User: The target is catechol O-methyltransferase from Mycobacterium tuberculosis.

Target sequence: MGMDQQPNPPDVDAFLDSTLVGDDPALAAALAASDAAELPRIAVSAQQGKFLCLLAGAIQARRVLEIGTLGGFSTIWLARGAGPQGRVVTLEYQPKHAEVARVNLQRAGVADRVEVVVGPALDTLPTLAGGPFDLVFIDADKENNVAYIQWAIRLARRGAVIVVDNVIRGGGILAESDDADAVAARRTLQMMGEHPGLDATAIQTVGRKGWDGFALALVR

Starting minibinder sequence: GKVGGYELEAFYMKFDDELDVMILAENKNGKIKVFYFTLDDDTDDEEEREEFIKESLEKAKEKLN

The two are predicted to dock like this:
Amino acid sequence: MGMDQQPNPPDVDAFLDSTLVGDDPALAAALAASDAAELPRIAVSAQQGKFLCLLAGAIQARRVLEIGTLGGFSTIWLARGAGPQGRVVTLEYQPKHAEVARVNLQRAGVADRVEVVVGPALDTLPTLAGGPFDLVFIDADKENNVAYIQWAIRLARRGAVIVVDNVIRGGGILAESDDADAVAARRTLQMMGEHPGLDATAIQTVGRKGWDGFALALVR
Amino acid sequence: GKVGGYELEAFYMKFDDELDVMILAENKNGKIKVFYFTLDDDTDDEEEREEFIKESLEKAKEKLN
Repeated sequence: MGMDQQPNPPDVDAFLDSTLVGDDPALAAALAASDAAELPRIAVSAQQGKFLCLLAGAIQARRVLEIGTLGGFSTIWLARGAGPQGRVVTLEYQPKHAEVARVNLQRAGVADRVEVVVGPALDTLPTLAGGPFDLVFIDADKENNVAYIQWAIRLARRGAVIVVDNVIRGGGILAESDDADAVAARRTLQMMGEHPGLDATAIQTVGRKGWDGFALALVR
Repeated sequence: GKVGGYELEAFYMKFDDELDVMILAENKNGKIKVFYFTLDDDTDDEEEREEFIKESLEKAKEKLN
């Protein structure tokens, strides 16, 4: 039986992780602590996390807003990208997730530059004083993305970058589906394309977490 | 409400003495149009805000016809 063994997107992710990220005990510990606390296994990949870090560095972001903390994996990357002079505000609905995130952030050495705010994001966003933000990462409940984006535009400086995760959903955005998250993602992309305050695009991704993608926009 | 096959939603927020209103219009094919309006709301007058949202909806409806 002569079947060729072909690499697949997860194998390529593993190679990229080992080659471009390497051994990172703080990130590994954050994922392990999140698993031990039974948080959903929906953190961004290490490559996506590093993308956020490099993006924050490239635009010299000093004020970063994150909607959706979970266990703080992407938060660590954002804080690293914003550097020692940067500040990250991250919003988390679940107190349990926030507790895990705070421990993970302390272990990673970035806790002094991160504020974890607990509560429904739409209640928290009007109270924020840490702006204007240079970078906003939206990775929470998809049905509220339109409202989160409107807040992000208001809270961000002109020329800021907004990143919205999970906007492709395995192509579900074009499928005949009543999947609420796919419907919300398509609505999100169309809203971003039509909003006069944004200049937006999206990148598809494949990897360990399957086929998905993120949107990226400049605030005009 | 519905205009020209579009179903309209208003998203509004108040921040820094301004009221921002976004009108999202979606038709049955999933086509989206967006209209954006801002009111200087330094008086915090609820009736003025409600009237502005209503006016914003009407302006959006006119542009869809």

Model: All structures and outcomes discussed here are computed predictions, plausible but unchecked by experiment.

User: What does the first step, p.Tyr12Ile/p.Phe15Leu in the binder, do?

Model: The pair is predicted to be beneficial and becomes the running best. Both positions lie on the binder's first strand. Tyr12 only grazes target Gln150, and Ile12 has no lasting contact. Phe15 rests against target Trp151, Arg154 and Leu155, with a backbone hydrogen bond to Arg154, while the smaller Leu15 keeps just the packing with Trp151 and Arg154. These contacts do not explain the gain, and neither substitution can be credited alone.

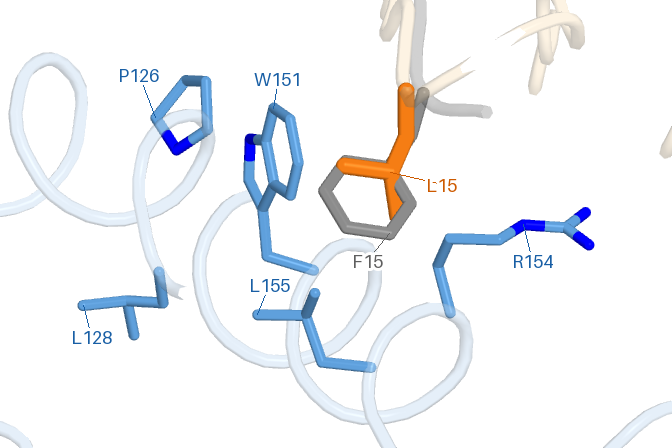
Binder p.Phe15Leu, with the old side chain gray, the new one orange, and target residues including Trp151, Arg154 and Leu155 blue. Throughout, dashed lines are the polar contacts of just the one model drawn; the discussion ignores those that don't recur across predictions.

User: What about adding p.Met22Asp?

Model: That gives a poorer predicted binder, so it is dropped. On the second strand, Met22 lies against target Gln150 and Met191. Asp22 still touches Gln150 and hydrogen bonds to it and to target His195, but no longer reaches Met191. Elsewhere, binder Phe11 gains packing with target Gln150 and binder Glu26 pairs with target Arg187, while binder Met13 and Leu15 lose their packing with target Arg154 and Trp151, respectively. In this background, the new polar contacts may not repay the lost packing.

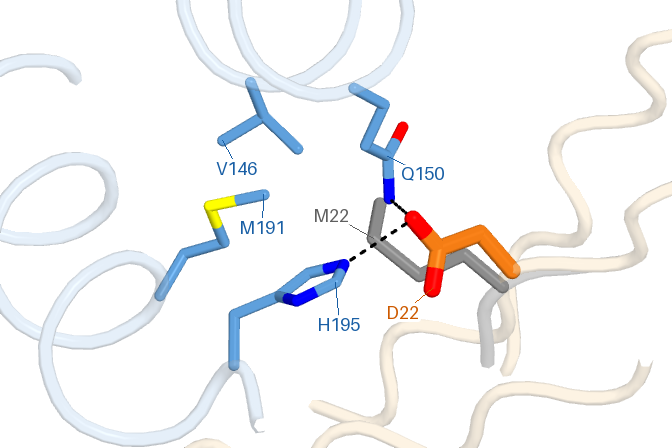
Binder p.Met22Asp beside target Gln150, Met191 and His195.

User: And p.Met22Asp/p.Asp40Glu/p.Glu51Lys?

Model: The calculation disfavors this step, and the running best stands. Asp22 again trades target Met191 for hydrogen bonds to Gln150 and His195. Binder positions 40, on the third strand, and 51, on the helix, make no stable target contact before or after, and changing them does not rescue the trade.

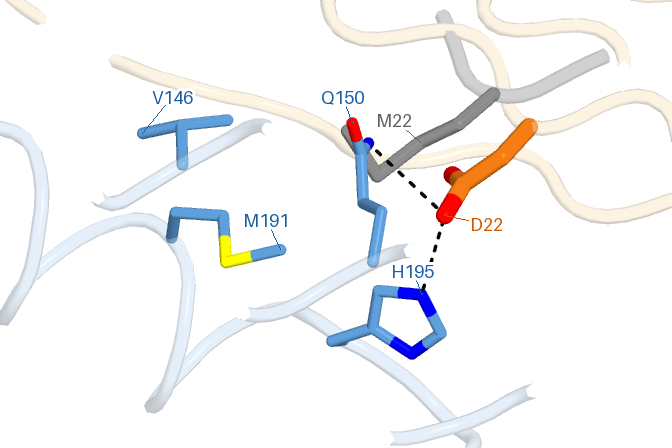
Binder p.Met22Asp with target Val146, Gln150, Met191 and His195.

User: How does p.Ala10Pro fare?

Model: It yields a better predicted binder and is carried forward. Neither alanine nor proline at this first-strand position holds a contact with the target, so contacts offer no explanation. Proline restricts the backbone and might steady the neighboring binder residues Glu9 and Phe11, which do meet the target.

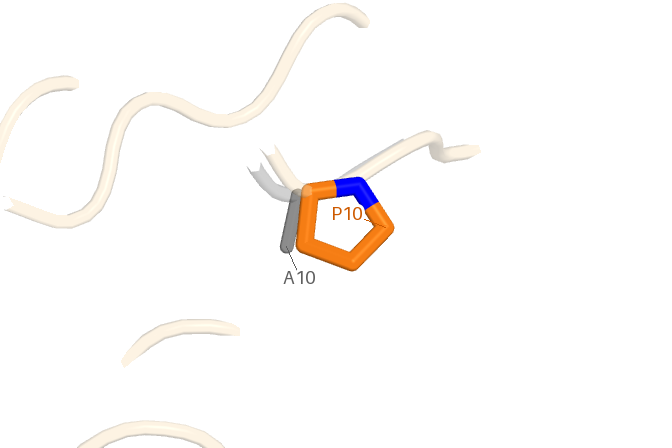
Binder p.Ala10Pro, with no target residue near enough to draw.

User: What happens next door with p.Phe11Val?

Model: It is predicted to be strongly deleterious, and Phe11 stays. The phenylalanine covers Val146 and Ala147 on a target helix and makes a backbone hydrogen bond to target Gln150. With valine, the binder cannot be placed reliably on the target. A short side chain that branches next to the backbone may fit this spot badly.

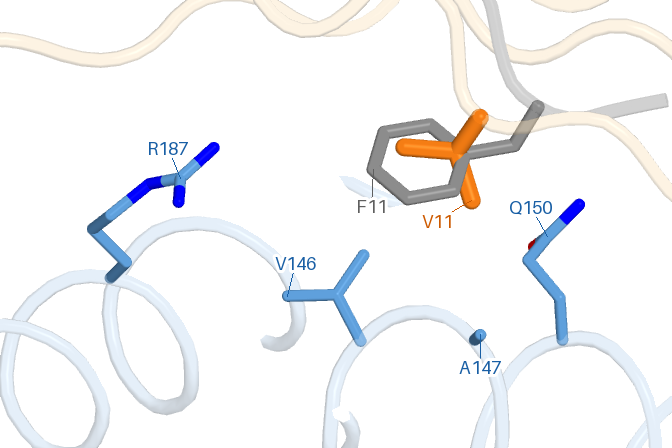
Binder p.Phe11Val near target Val146, Ala147 and Gln150.

User: And p.Phe11Tyr at the same position?

Model: This one is predicted to be neutral and is not adopted. Tyr11 preserves the contacts with target Val146, Ala147 and Gln150, as might be expected from the shared ring. Gains elsewhere, including a salt bridge from binder Glu26 to target Arg186, come with losses, including the packing of binder Leu15 against target Pro126 and Trp151. The hydroxyl seems to bring no net advantage.

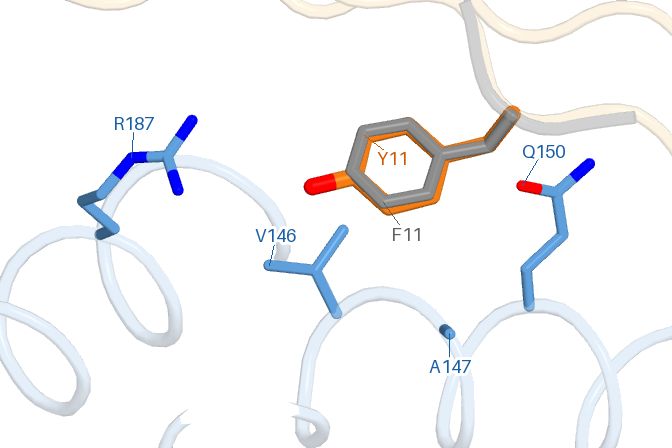
Binder p.Phe11Tyr near target Val146, Ala147 and Gln150.

User: What comes of p.Glu9Gln/p.Val34Leu?

Model: The calculation rates it about level with the running best, which is retained. On the first strand, Glu9's salt bridge to target Arg187 becomes a hydrogen bond from uncharged Gln9. On the third, Val34 touches target Met191, Glu194 and His195, whereas Leu34 keeps only the last two. New contacts, such as a hydrogen bond from binder Tyr36 to target His195, may offset these losses.

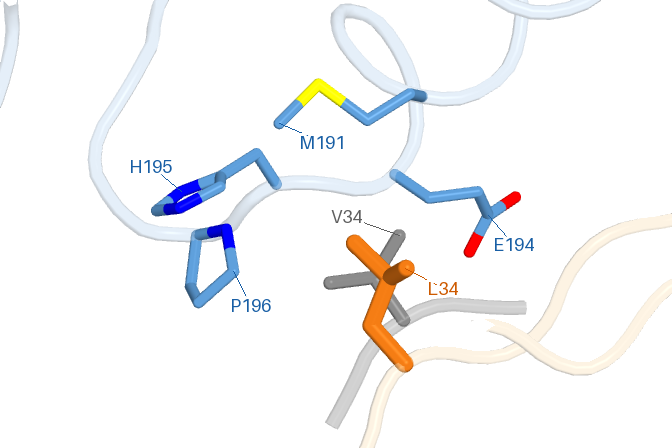
Binder p.Val34Leu beside target Met191, Glu194, His195 and Pro196.

User: How about p.Met22Asp/p.Asn27Asp/p.Glu50Lys?

Model: This step is favored by the calculation, and all three substitutions join the running best. Asp22 gives up target Met191, stays against Gln150 and hydrogen bonds to His195. Binder Phe11 shifts from target Val146 toward Gln150 and Trp151, and binder Val34 gains target Pro196. Binder positions 27, on the second strand, and 50, on the helix, have no persistent target contact in either form.

Asp22 is disfavored in the earlier steps, so its value may depend on context. Both its companions and the Pro10 background differ here, and their effects cannot be separated.

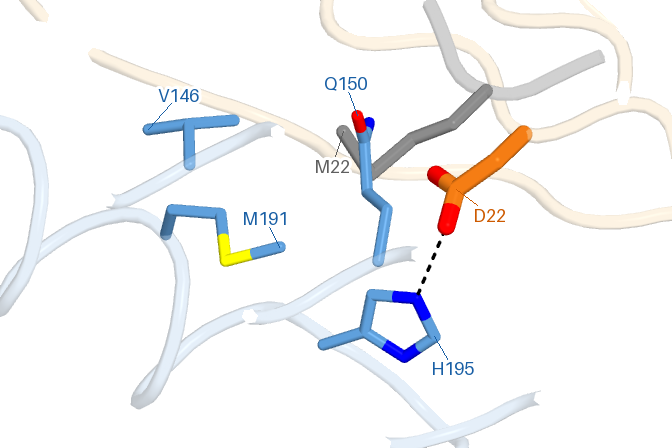
Binder p.Met22Asp among target Val146, Gln150, Met191 and His195.

User: What does p.Leu24Tyr do?

Model: It makes a far poorer predicted binder and is discarded. Leu24, on the second strand, nestles among target Val146, Arg187 and Met191. With tyrosine, no dependable binding arrangement emerges. The long ring and its polar hydroxyl probably suit this largely nonpolar niche less well than leucine does.

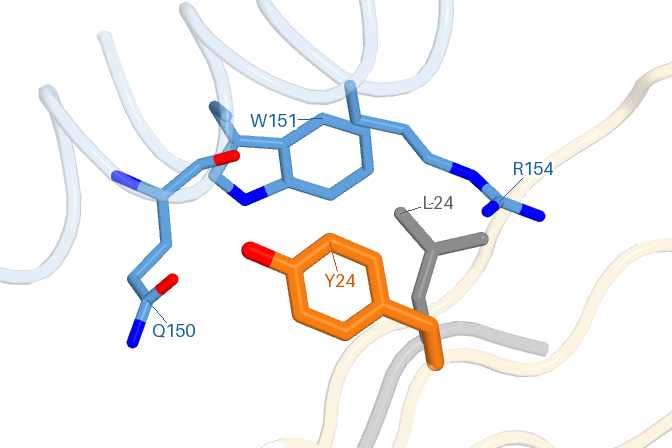
Binder p.Leu24Tyr, with the old binder overlaid on the new pose, near target Gln150, Trp151 and Arg154.

User: And p.Tyr36Leu?

Model: The substitution is predicted to be deleterious, so Tyr36 remains. This third-strand tyrosine leans on His195 in a target loop, whereas leucine only brushes His195 and Pro196. Binder Met13 also loses contact with target Arg154. A flat aromatic ring plausibly offers the histidine a better surface than a shorter, branched chain.

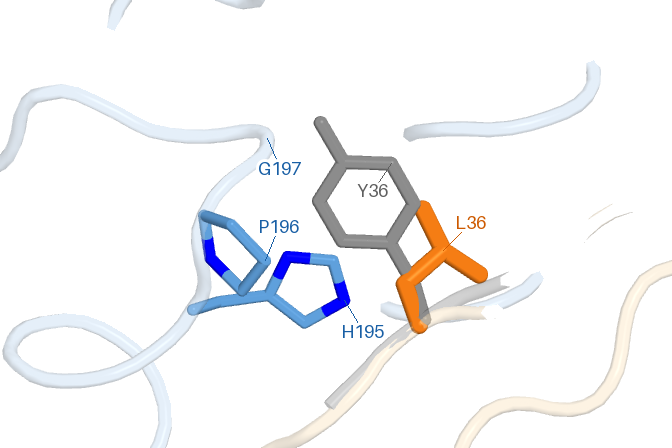
Binder p.Tyr36Leu beside target His195, Pro196 and Gly197.

User: What is the result of p.Phe11Tyr/p.Met13Phe/p.Leu15Phe?

Model: The set is strongly disfavored and is not kept. In the running best, these first-strand residues line a target helix: Phe11 meets Ala147, Gln150 and Trp151, Met13 meets Gln150, Trp151 and Arg154, and Leu15 meets Arg154. The variant has no trustworthy placement. Earlier designs accommodate Tyr11 and Phe15, which casts suspicion on swapping flexible Met13 for a rigid ring, but that change is not isolated.

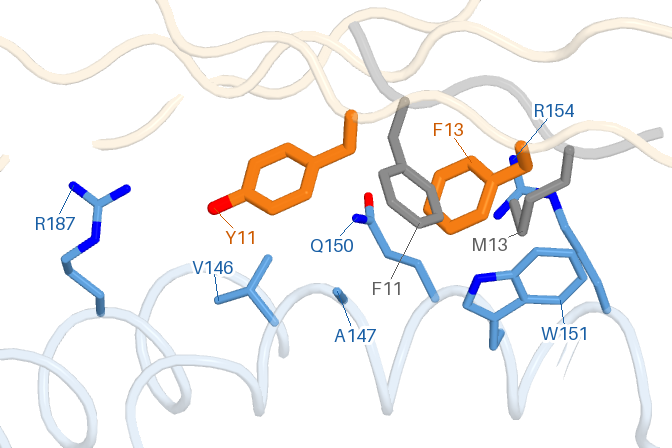
Binder p.Met13Phe and p.Phe11Tyr near target Ala147, Gln150, Trp151 and Arg154.

User: How does p.Phe11Asn compare?

Model: It is predicted to be neutral, leaving the running best unchanged. Asn11 loses the ring's contacts with target Ala147 and Trp151, but touches Gln150 and hydrogen bonds to it. Binder Leu15 gains target Leu155, while binder Leu24 and Glu26 let go of target Arg187. A ring is therefore dispensable in this background, perhaps because an amide can offer a side-chain hydrogen bond, which valine cannot.

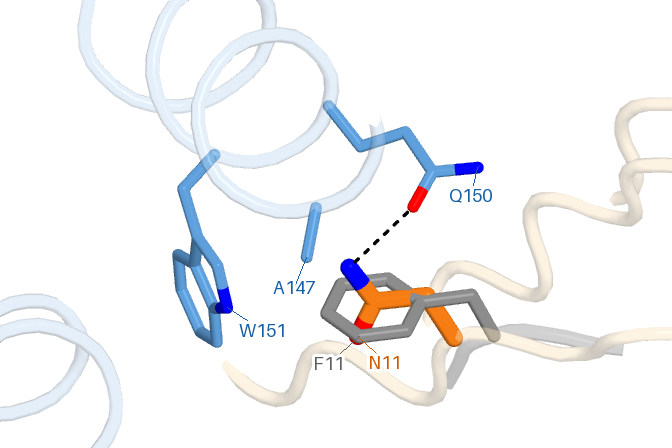
Binder p.Phe11Asn beside target Ala147, Gln150 and Trp151.

User: What about p.Glu18Met/p.Val34His?

Model: A much poorer predicted binder results, and both substitutions are rejected. Glu18, on the second strand, lies along target Arg154 and forms a salt bridge with it. Val34 fits against target Met191, Glu194, His195 and Pro196. The variant's position on the target is uncertain. Losing the negative charge, putting a larger polar ring in valine's place, or both could be responsible.

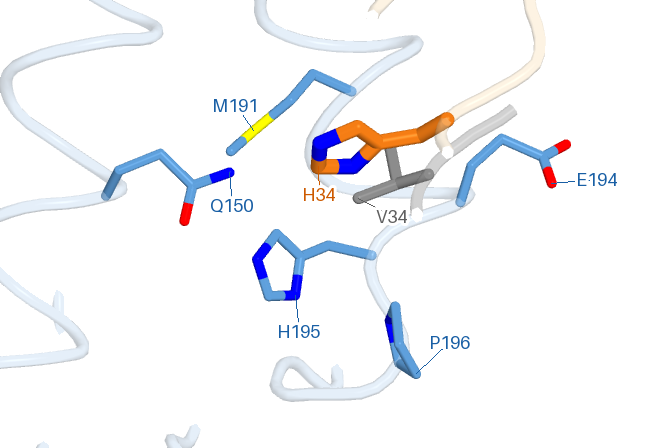
Binder p.Val34His near target Met191, Glu194, His195 and Pro196.

User: And p.Val34Met by itself?

Model: The calculation heavily disfavors it, so Val34 stays. Valine's fit where the target helix runs into the His195 loop gives way to no reliable complex. Since leucine is tolerated alongside Gln9 in an earlier step, the site may accept compact, branched side chains more readily than methionine's longer reach.

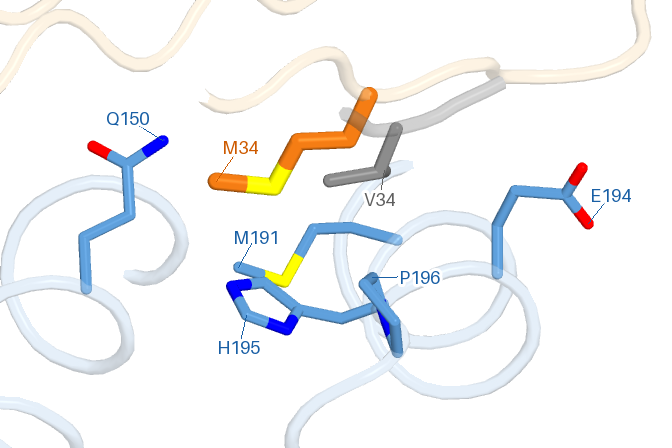
Binder p.Val34Met near target Met191, Glu194, His195 and Pro196.

User: What follows from p.Met13Tyr/p.Leu24Val/p.Val34Asn?

Model: This step is predicted to be highly deleterious and is set aside. It alters a nonpolar contact on each strand: Met13 against target Trp151, and Leu24 and Val34 around target Met191. No convincing bound arrangement remains. Added bulk at 13, shorter reach at 24 and polarity at 34 are all possible causes.

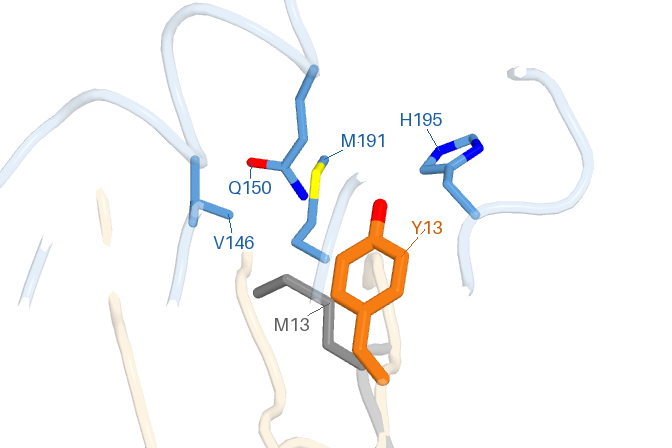
Binder p.Met13Tyr, with the old binder overlaid on the new pose, near target Val146, Gln150, Met191 and His195.

User: How does p.Phe11Tyr/p.Leu15Phe/p.Leu24Ile turn out?

Model: It is a far poorer predicted binder than the running best, which stands. The original residues span the target from Val146 and Met191 to Arg154, but the variant's placement is too uncertain to assign new contacts. Isoleucine branches closer to the backbone than Leu24 and may fit badly. However, Tyr11 and Phe15 also appear together in an earlier, strongly disfavored step, so that pairing could matter too.

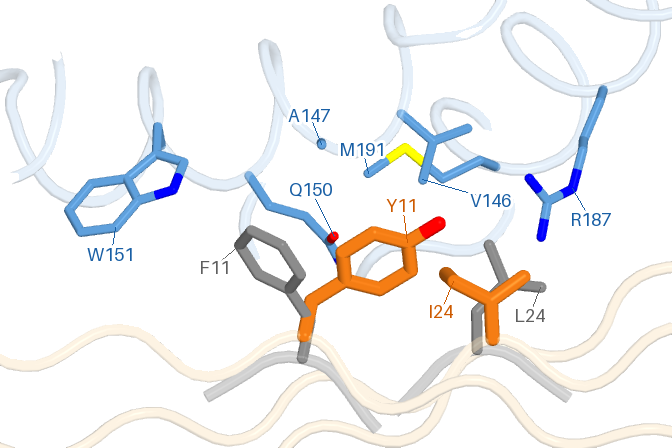
Binder p.Phe11Tyr and p.Leu24Ile near target Val146, Gln150, Trp151, Arg187 and Met191.

User: And p.Phe11Leu/p.Glu26Asp/p.Gly30Gln?

Model: The combination is sharply disfavored and is not carried forward. Besides Phe11's packing, it puts at risk the salt bridge from second-strand Glu26 to target Arg187 and the backbone hydrogen bond from third-strand Gly30 to target Gln190. Aspartate has less reach than glutamate, and glutamine less backbone freedom than glycine, but with no credible model of this complex the cause is unresolved.

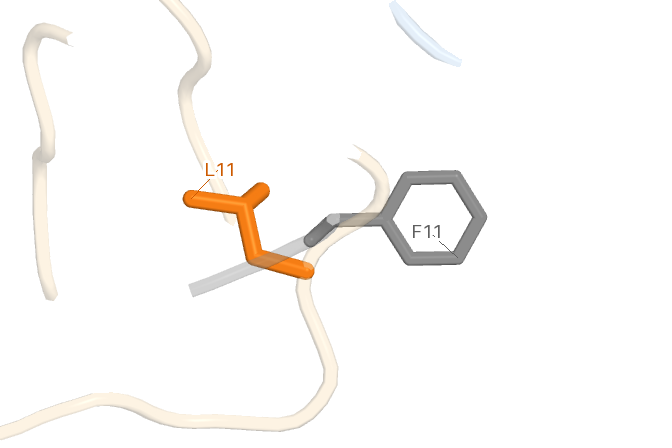
Binder p.Phe11Leu, with the old binder overlaid on the new pose and no target residue near enough to draw.

User: Which design is best overall?

Model: It is the one carrying p.Ala10Pro/p.Tyr12Ile/p.Phe15Leu/p.Met22Asp/p.Asn27Asp/p.Glu50Lys. It is a far better predicted binder than the start, though its interface is modelled with only moderate confidence.

Final sequence: GKVGGYELEPFIMKLDDELDVDILAEDKNGKIKVFYFTLDDDTDDEEERKEFIKESLEKAKEKLN

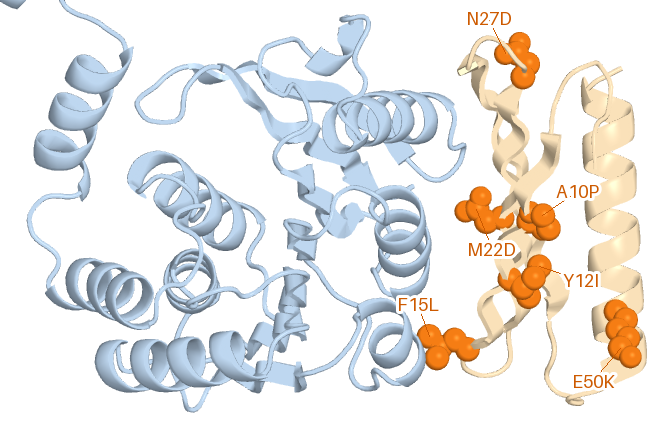
The final complex, with the target pale blue, the binder pale orange, and side chains that differ from the start as orange spheres.

User: What does this target want from a binder?

Model: The predictions favor a sheet that lays fitted nonpolar side chains against the target's helices, flanked by acidic residues. Binder Met13 and Leu15 cover the region around target Trp151 and Arg154, Leu24 and Val34 surround target Met191, and aromatic Tyr36 meets target His195. Binder Glu18 and Asp20 pair with target Arg154, Glu9 and Glu26 pair with target Arg187, and Gly30 and Ile32 engage target Gln190.

Binder position 11 accepts phenylalanine, tyrosine or asparagine, all of which engage target Gln150, while Asp22 is favored in only one combination. Positions without target contact also deserve attention, as Pro10 shows. The calculation argues against valine at 11, tyrosine at 24, methionine at 34 and leucine at 36, and it usually disfavors replacing several interface residues at once.